# A minibinder against an Actinomycetes DUF3037 protein

The binder covers a mixed surface on a DUF3037 domain-containing protein from Actinomycetes. Helices there present leucines and tryptophans bordered by charged side chains, and a neighbouring loop offers exposed backbone. The binder has 64 residues and meets this surface with an N-terminal loop and two helices. All structures and binding effects here are computed rather than measured, and may be mistaken.

Target sequence: MSHVFEYALLRAVPRQDRGEFMNVGVLLYCSAVDFLRCKTHVDEDRLRALDPRIDLELLHDSLKLWCGACDGSTEAQVRETSLGQRFRWLTAPRSTLLQTSPTHTGRTTSPERDLDRLWRTLVLPPE

Starting binder: QHHKFSPAERKAQLEIEKGRIKEAYEELQKLNAEKGYSDEDTADDRKIYAALNAEYDRLIAALQ

Computed backbone of the complex, before any changes:
């Protein structure tokens, strides 16, 4: 049985004024099966080539916070919230180092498999 | 070759990020109020913001 899912890319944006970015992860939400997960990959050499002054430690911290919110591991009160509200909160527009793409929709029979596919094709370096 | 940020520089960057998250949340609160959302409708947004704000405070505190 297929279900609607939503996803967004996680983007590292070293300078807000330039707006240049690189994909560093994927968030995927599928309400029908209570699925909210993220998958990340940080290619530090490519990011340093984009901006030699990038704060990679801040980027890694931010990714931990965003991914931790998905499963509520950061705070007990986050575990009380709906997954849909977490996804919308995590994908809201911000001027932070870690940002997200617009949300996209699709249909899935396996959100885990589609999360891995999107991560492999859109986040990992091309072969 | 790679720039390493001092604890003071790291704290400054974390404070900037925390501030930008707060600004975005305040805009969300304004939009929710304009749409007439109730306290119950916005409770999850408040919980998520409070949790992430606290995480930034912990990261800043760890820098002494």
């Amino acid at each position: 049985m297929s279900h609607v899912f939503e996803y967004a890319l996680l983007r590292a944006v070293p300078r807000q004024d330039r707006g240049e970015f690189m994909n560093v992860g994927v968030l995927l939400y599928c309400s029908a099966v209570d699925f909210l997960r993220c998958k990340t990959h940080v290619d530090e050499d490519r990011l340093r080539a984009l901006d030699p002054r990038i704060d990679l430690e801040l980027l890694h911290d931010s990714l931990k916070l965003w991914c931790g919110a998905c499963d509520g591991s950061t705070e007990a009160q986050v575990r009380e919230t709906s997954l849909g509200q977490r996804f919308r909160w995590l994908t809201a527009p911000r001027s932070t180092l870690l940002q997200t793409s617009p949300t996209h929709t699709g249909r899935t029979t396996s959100p885990e498999r589609d999360l891995d596919r999107l991560w492999r094709t859109l986040v990992l370096p091309p072969e | 070759q790679h720039h390493k940020f001092s604890p003071a520089e790291r704290k400054a960057q974390l404070e900037i990020e925390k501030g930008r998250i707060k600004e975005a949340y305040e805009e969300l609160q304004k939009l929710n109020a304009e749409k007439g959302y109730s306290d119950e409708d916005t409770a999850d947004d408040r919980k998520i913001y409070a949790a992430l704000n606290a995480e930034y405070d912990r990261l800043i505190a760890a820098l002494q």

Each round applies one or more changes to the best design so far, and they carry forward only if the prediction improves.

## Along the two helices

Round 1 makes A50T in helix 2, where the alanine only grazes target Q77. Modelled in complex with the target, the variant seems no different as a binder. Threonine also just brushes Q77, which suggests that the position is too peripheral for this change to matter. The starting design stays.

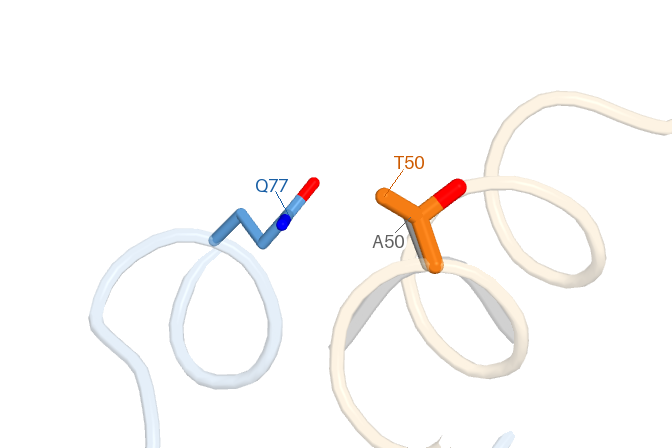
A50T beside target Q77, with the old side chain in gray, the new one in orange and target residues in blue. Here and below, any dashes link polar atoms that lie close in one sampled model; the text follows the consensus of the predictions, so the two can differ.

Round 2 combines A24N/A54V/E55N. Binder A24 rests on target R94, A54 skims target E75, and E55 lies against target L65 and T74, near the like charge of E75. Applied to the starting design, the set is predicted to disfavor binding and is dropped. N24 keeps R94 and adds a hydrogen bond to the backbone of target P93, but V54 has no lasting contact and N55 retains only L65. The lost packing may outweigh any relief of repulsion, though the three effects cannot be separated.

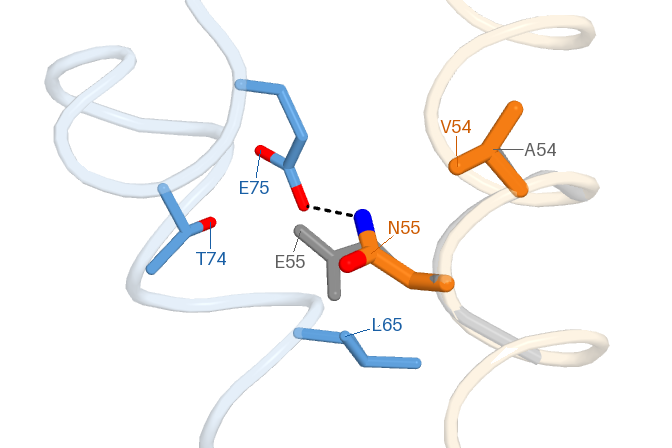
E55N and A54V with target L65, T74 and E75.

Round 3 makes E17A in helix 1. The glutamate lies against target L58, T96 and L97 and hydrogen-bonds to the L97 backbone. Predicted recognition of the target is far poorer than in the starting design. The variant cannot be placed reliably, so there are no new contacts to read. Alanine is probably too short to supply the packing, and it has no polar tip for the backbone.

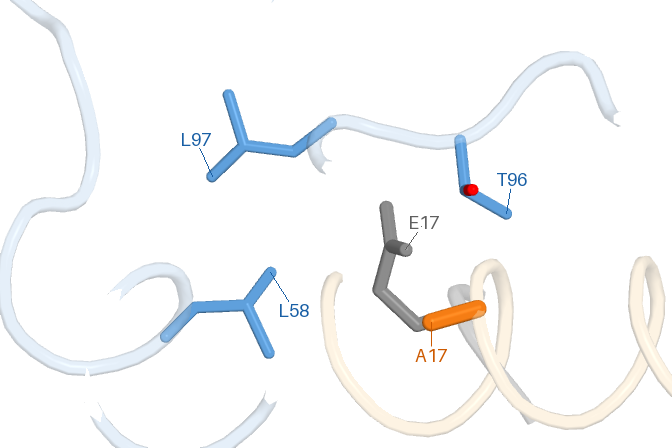
E17A with target L58, T96 and L97.

Round 4 makes L52T, where the leucine sits against target L65, W66 and W89. The change increases the binder's predicted affinity and is carried forward. Threonine touches the two tryptophans only lightly, so the contacts do not explain the gain. One possibility is that a smaller side chain lets helix 2 settle more comfortably over these bulky rings.

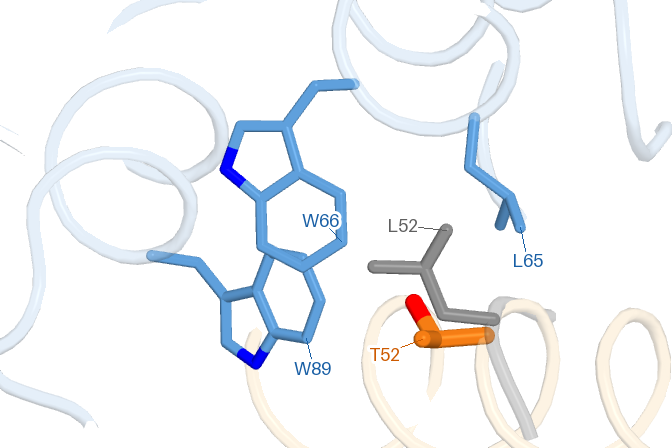
L52T with target L65, W66 and W89.

## Helix 2 and the surface around target T81

Round 5 combines A33K/D44E/K47E. Binder A33 has no lasting target contact. D44 meets target T81 and Q85 and hydrogen-bonds to the S82 backbone, while K47 lies along target Q77 and T81 and forms a salt bridge with E80. The variant is expected to bind far less tightly than the best design so far.

K33 remains unengaged, and E44 keeps the aspartate's contacts and adds a hydrogen bond to target S82. E47 merely grazes target T81. Elsewhere, binder T52 settles on target W66 and binder R10 loses its bridge to target D61. Placing an acid near target E80 is a plausible cost, but that change is not isolated.

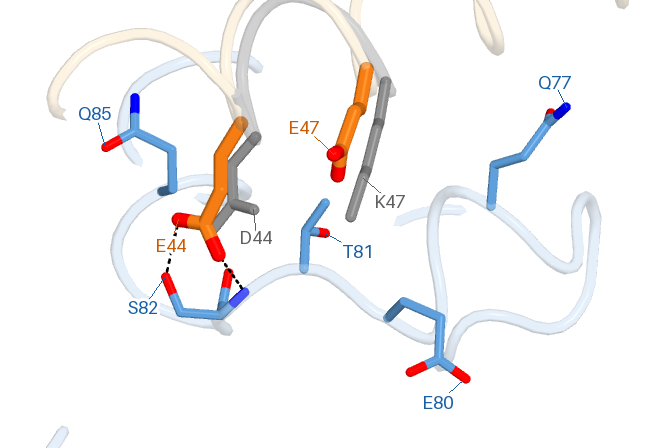
D44E and K47E with target Q77, E80, T81, S82 and Q85.

Round 6 tries D44E/Y49G/L59I. Binder D44 contacts target T81, S82 and Q85, Y49 now only skims target W89, and L59 rests on target D61. In the modelled complex, this variant appears to be a much weaker binder. E44 again adds its bond to S82, and G49 and I59 keep their predecessors' partners, while binder I21 loses target T96. Such small shifts hardly explain the drop. Glycine may destabilize helix 2, though any of the changes could contribute.

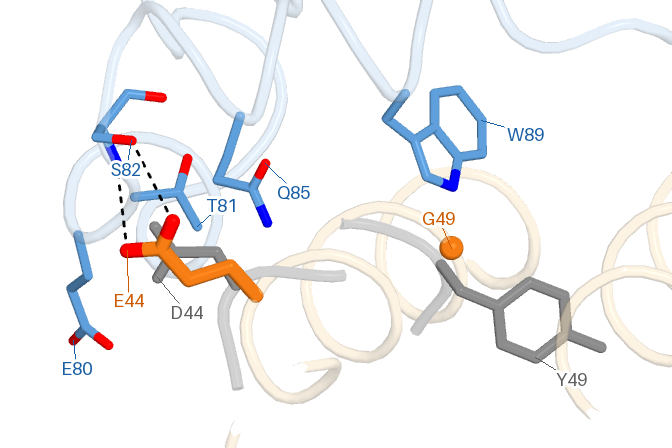
D44E and Y49G with target E80, T81, S82, Q85 and W89.

Round 7 makes D44S/I48A/Y49R. Binder D44 and Y49 start with the same contacts as before, and I48 nestles among target T81, R86 and W89. Together the changes are computed to disfavor binding strongly. No dependable arrangement of the complex emerges. Shortening the side chains at 44 and 48 probably removes much of the hold around target T81, but the arginine may share the blame.

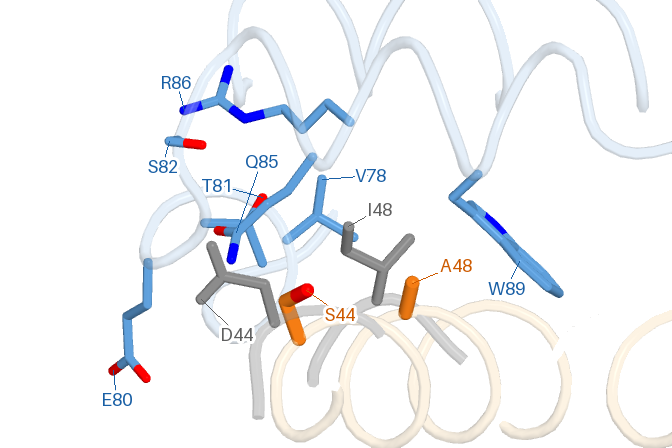
D44S and I48A with target T81, S82, Q85, R86 and W89.

## Around target D55 and the tryptophans

Round 8 makes Q13N in helix 1, where the glutamine has only a glancing contact with target D55. Predicted recognition improves over the best design so far, and Q13N joins L52T. The asparagine hydrogen-bonds to D55, while binder L14 gains contact with target L58 and binder T52 with target W66. The shorter side chain seems to put its amide at a better distance from the carboxylate, perhaps letting the binder sit closer.

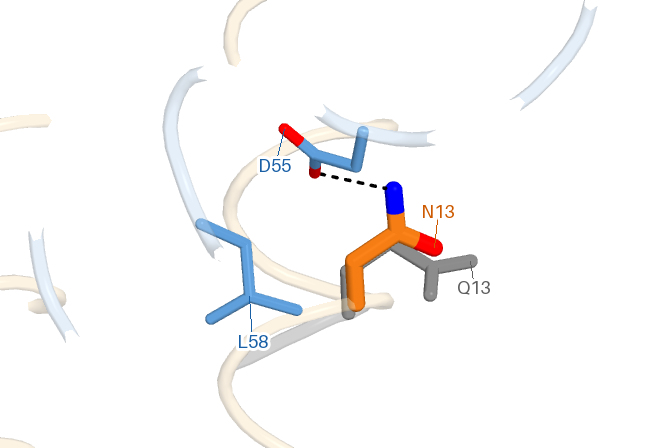
Q13N with target D55 and L58.

Round 9 combines N13Y/D44E/T52I. Binder N13 bonds to target D55, D44 meets target T81, S82 and Q85, and T52 rests on target W66. The changes sharply decrease predicted affinity. Y13 trades the hydrogen bond for contact with target L58 and L97, I52 shifts to target W89, and E44 adds its bond to S82. Polar contacts appear elsewhere, but binder F5, E17 and Y25 lose packing against target I54, L58 and W89, respectively. The larger side chains may together push the binder out of register.

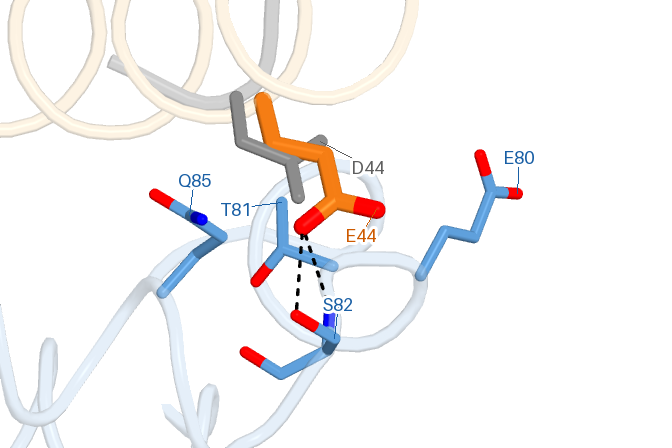
D44E with target E80, T81, S82 and Q85.

Round 10 makes E17K, replacing the glutamate that lies across target L58, T96 and L97 and bonds to the L97 backbone. The variant is predicted to bind far less tightly than the best design so far. As with alanine, its position on the target is uncertain. Lysine has the length, but it cannot accept a hydrogen bond from a backbone NH, and its positive charge is probably poorly accommodated here.

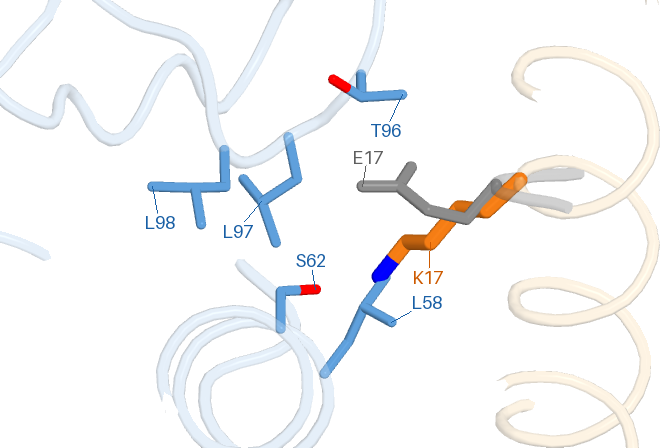
E17K, laid onto the earlier design's pose, with target L58, S62, T96, L97 and L98.

Round 11 tries K47M/A51E/T52D. Binder K47 pairs with target E80 and touches T81, A51 sits against target E75 and Q77, and T52 meets target W66. Modelled with the target, the variant looks like a weaker binder. M47 keeps T81 without the salt bridge, E51 forms a bridge to target R86, and D52 hydrogen-bonds to target W89. Some packing is gained elsewhere, but binder R58 loses its bridge to target E75. The added negative charge near target E75 and E80 may cost more than the new contacts return.

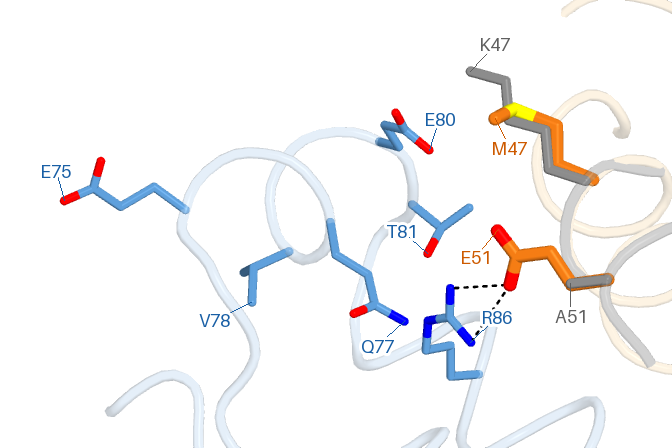
A51E and K47M with target E75, Q77, E80, T81 and R86.

## The N-terminal loop and the helix faces

Round 12 combines H3Y/K11A/A50T. Binder H3 lies against target R53 and hydrogen-bonds to it, K11 has no persistent partner, and A50 brushes target Q77. Applied to the best design so far, the set favors binding in the prediction, and all three changes are kept. Y3 stays against R53 without the hydrogen bond, A11 and T50 gain no contacts, and binder E17 now also bonds to the backbone of target L98. A tyrosine ring may suit the flat, cationic end of arginine, and alanine may steady helix 1. A50T alone is neutral in round 1, but no single change can be credited here.

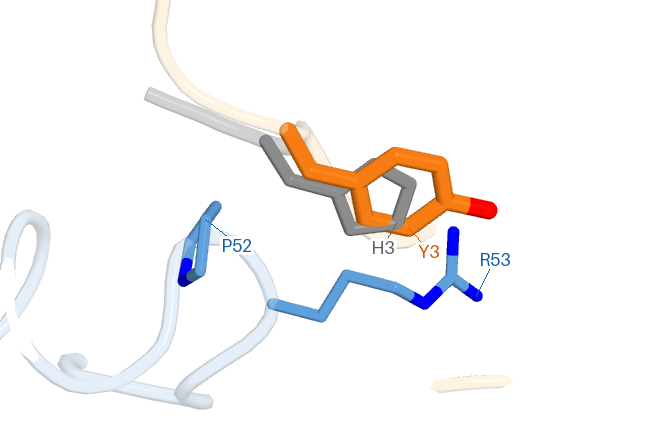
H3Y with target P52 and R53.

Round 13 makes I48K, at the isoleucine surrounded by target T81, R86 and W89. Computed recognition is far poorer than in the best design so far. Lysine reaches target Q85 and W89 but leaves T81 and R86, and binder F5, R10 and N13 lose contacts around target I54 and D55. The site probably prefers a branched hydrophobic group to a positive charge beside R86, which would also fit round 7.

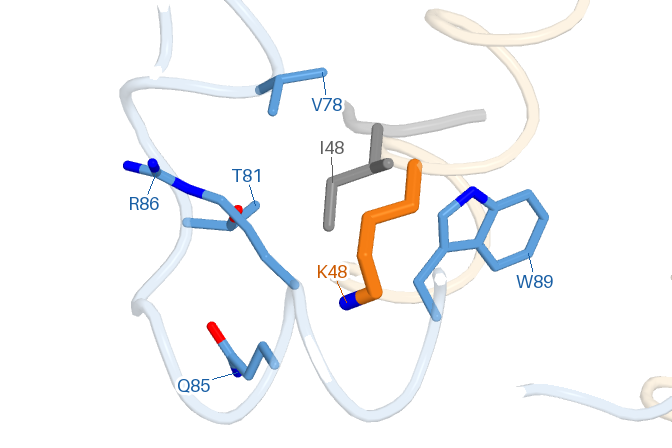
I48K with target V78, T81, Q85, R86 and W89.

Round 14 tries Y3F/E17M/R20L. Binder Y3 rests on target R53, E17 spans target L58, T96 and L97 with backbone bonds to L97 and L98, and R20 touches target S95 and bonds to its backbone. The changes leave predicted affinity about the same and are not kept. F3 retains R53, M17 lies on L58 and T96, and L20 meets T96, while some packing is lost elsewhere. Hydrophobic contact may make up for the missing hydrogen bonds. Glutamate at 17 therefore appears replaceable, at least in this combination.

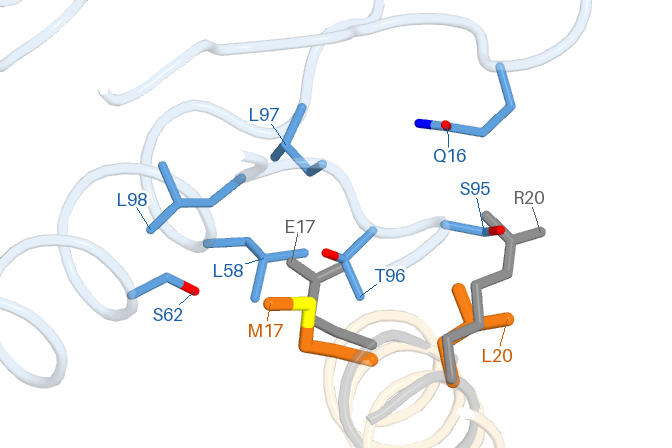
E17M and R20L with target L58, S95, T96, L97 and L98.

Round 15 makes E55L, where the binder's glutamate touches target L65 and sits near the like charge of target E75. The variant is expected to bind less tightly than the best design so far. Leucine contacts target L65, T74 and E75, and binder R20 and D45 gain contacts too. However, binder F5 loses target I54, and binder R10 and N13 lose contacts with target D55. A closer local fit may come at the expense of the other end of the interface. As in round 2, removing the apparent repulsion brings no net benefit.

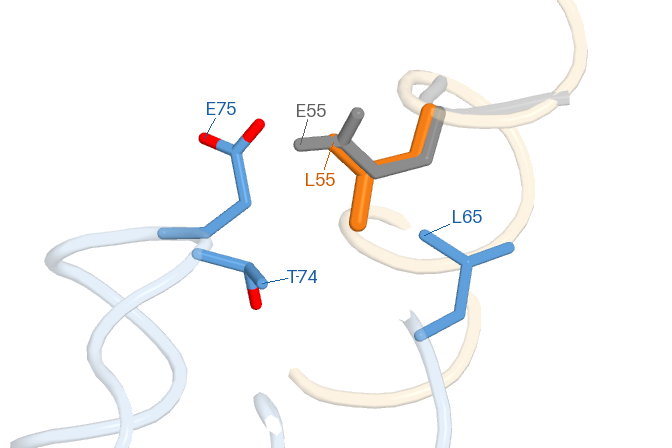
E55L with target L65, T74 and E75.

Round 16 combines H2Q/E17H/T52Y. Binder H2 touches and hydrogen-bonds to target R48, E17 holds the target backbone at L97 and L98, and T52 meets target W66 and W89. The modelled variant appears to be a much weaker binder. Q2 touches R48 without the bond. H17 keeps target L58 and T96 but exchanges the backbone bonds for a bond to target S62. Y52 covers target L65 and both tryptophans and bonds to the L65 backbone, while binder N13, I21 and A51 lose packing. The tyrosine may prop the interface apart, though the lost hydrogen bonds are an equally plausible cause.

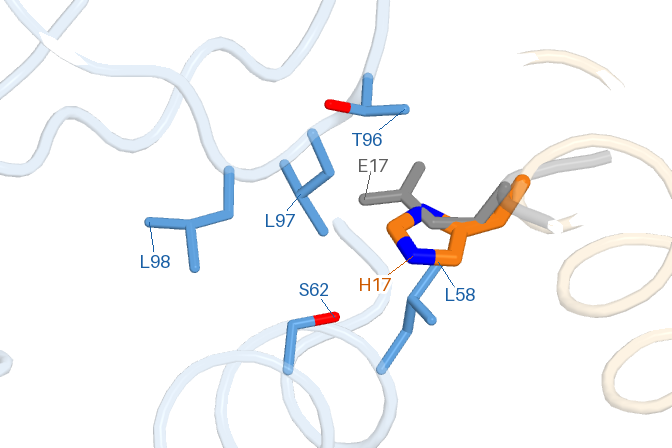
E17H with target L58, S62, T96, L97 and L98.

Round 17 makes D44E alone, at the aspartate that meets target T81, Q85 and the S82 backbone. The change is predicted to disfavor binding and is dropped. Glutamate keeps those contacts and adds its bond to S82, and binder I21, L28 and N32 find new partners. Yet binder N13 and I21 lose packing on target D55 and W66, and binder E17 loses its bond to target L98. The extra methylene probably shifts the whole binder, and may account for part of the losses in rounds 5, 6 and 9.

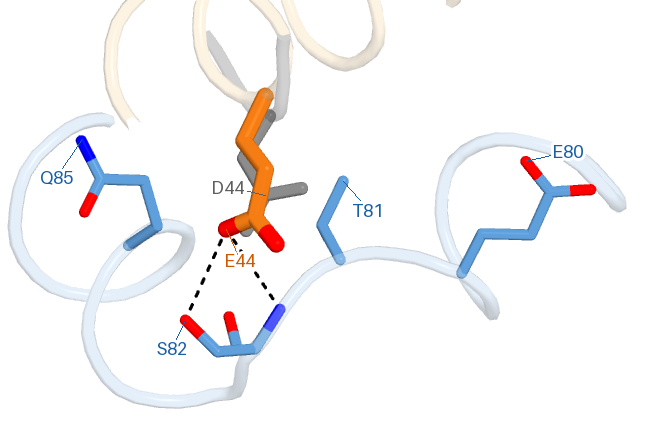
D44E as a single change, with target E80, T81, S82 and Q85.

## The whole interface

The best design overall comes from round 12 and carries H3Y/K11A/Q13N/A50T/L52T. It is predicted to bind far better than the starting design, and its interface is modelled with confidence.

Final binder: QHYKFSPAERAANLEIEKGRIKEAYEELQKLNAEKGYSDEDTADDRKIYTATNAEYDRLIAALQ

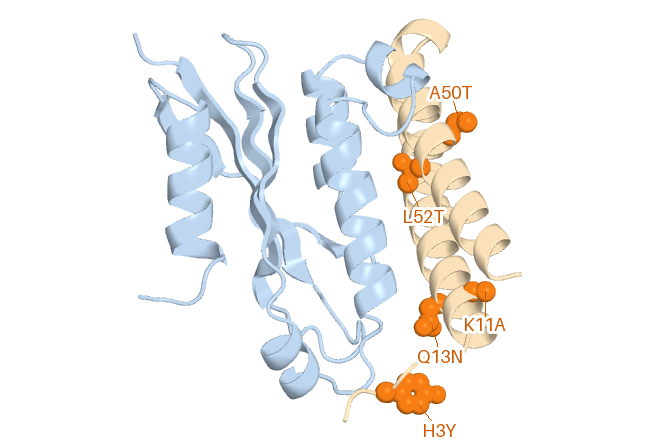
The final complex, with the target in pale blue, the binder in pale orange and side chains that differ from the start as orange spheres.

At the binder's N-terminal end, the predictions favor H2 against target R48 and an aromatic ring at position 3 against target R53. The target's acidic D55, E57 and D61 are met by binder R10, with a short amide at position 13 bonding to D55. Position 17 needs to reach target L58 and T96. Glutamate does so while bonding to the nearby backbone, and methionine does about as well when accompanied by Y3F/R20L.

On helix 2, the predictions favor aspartate at 44 beside target S82, a branched hydrophobic residue at 48 among target T81, R86 and W89, and a small threonine at 52 over the tryptophans. Binder K47 and R58 complement target E80 and E75, although neither is tested alone.

The changes to avoid, by these predictions, are alanine or lysine at 17, glutamate at 44, lysine at 48, leucine at 55 and probably extra acids facing target E75 and E80. A new local contact is no guarantee of improvement, and the favored design keeps both helices and the N-terminal loop engaged at once.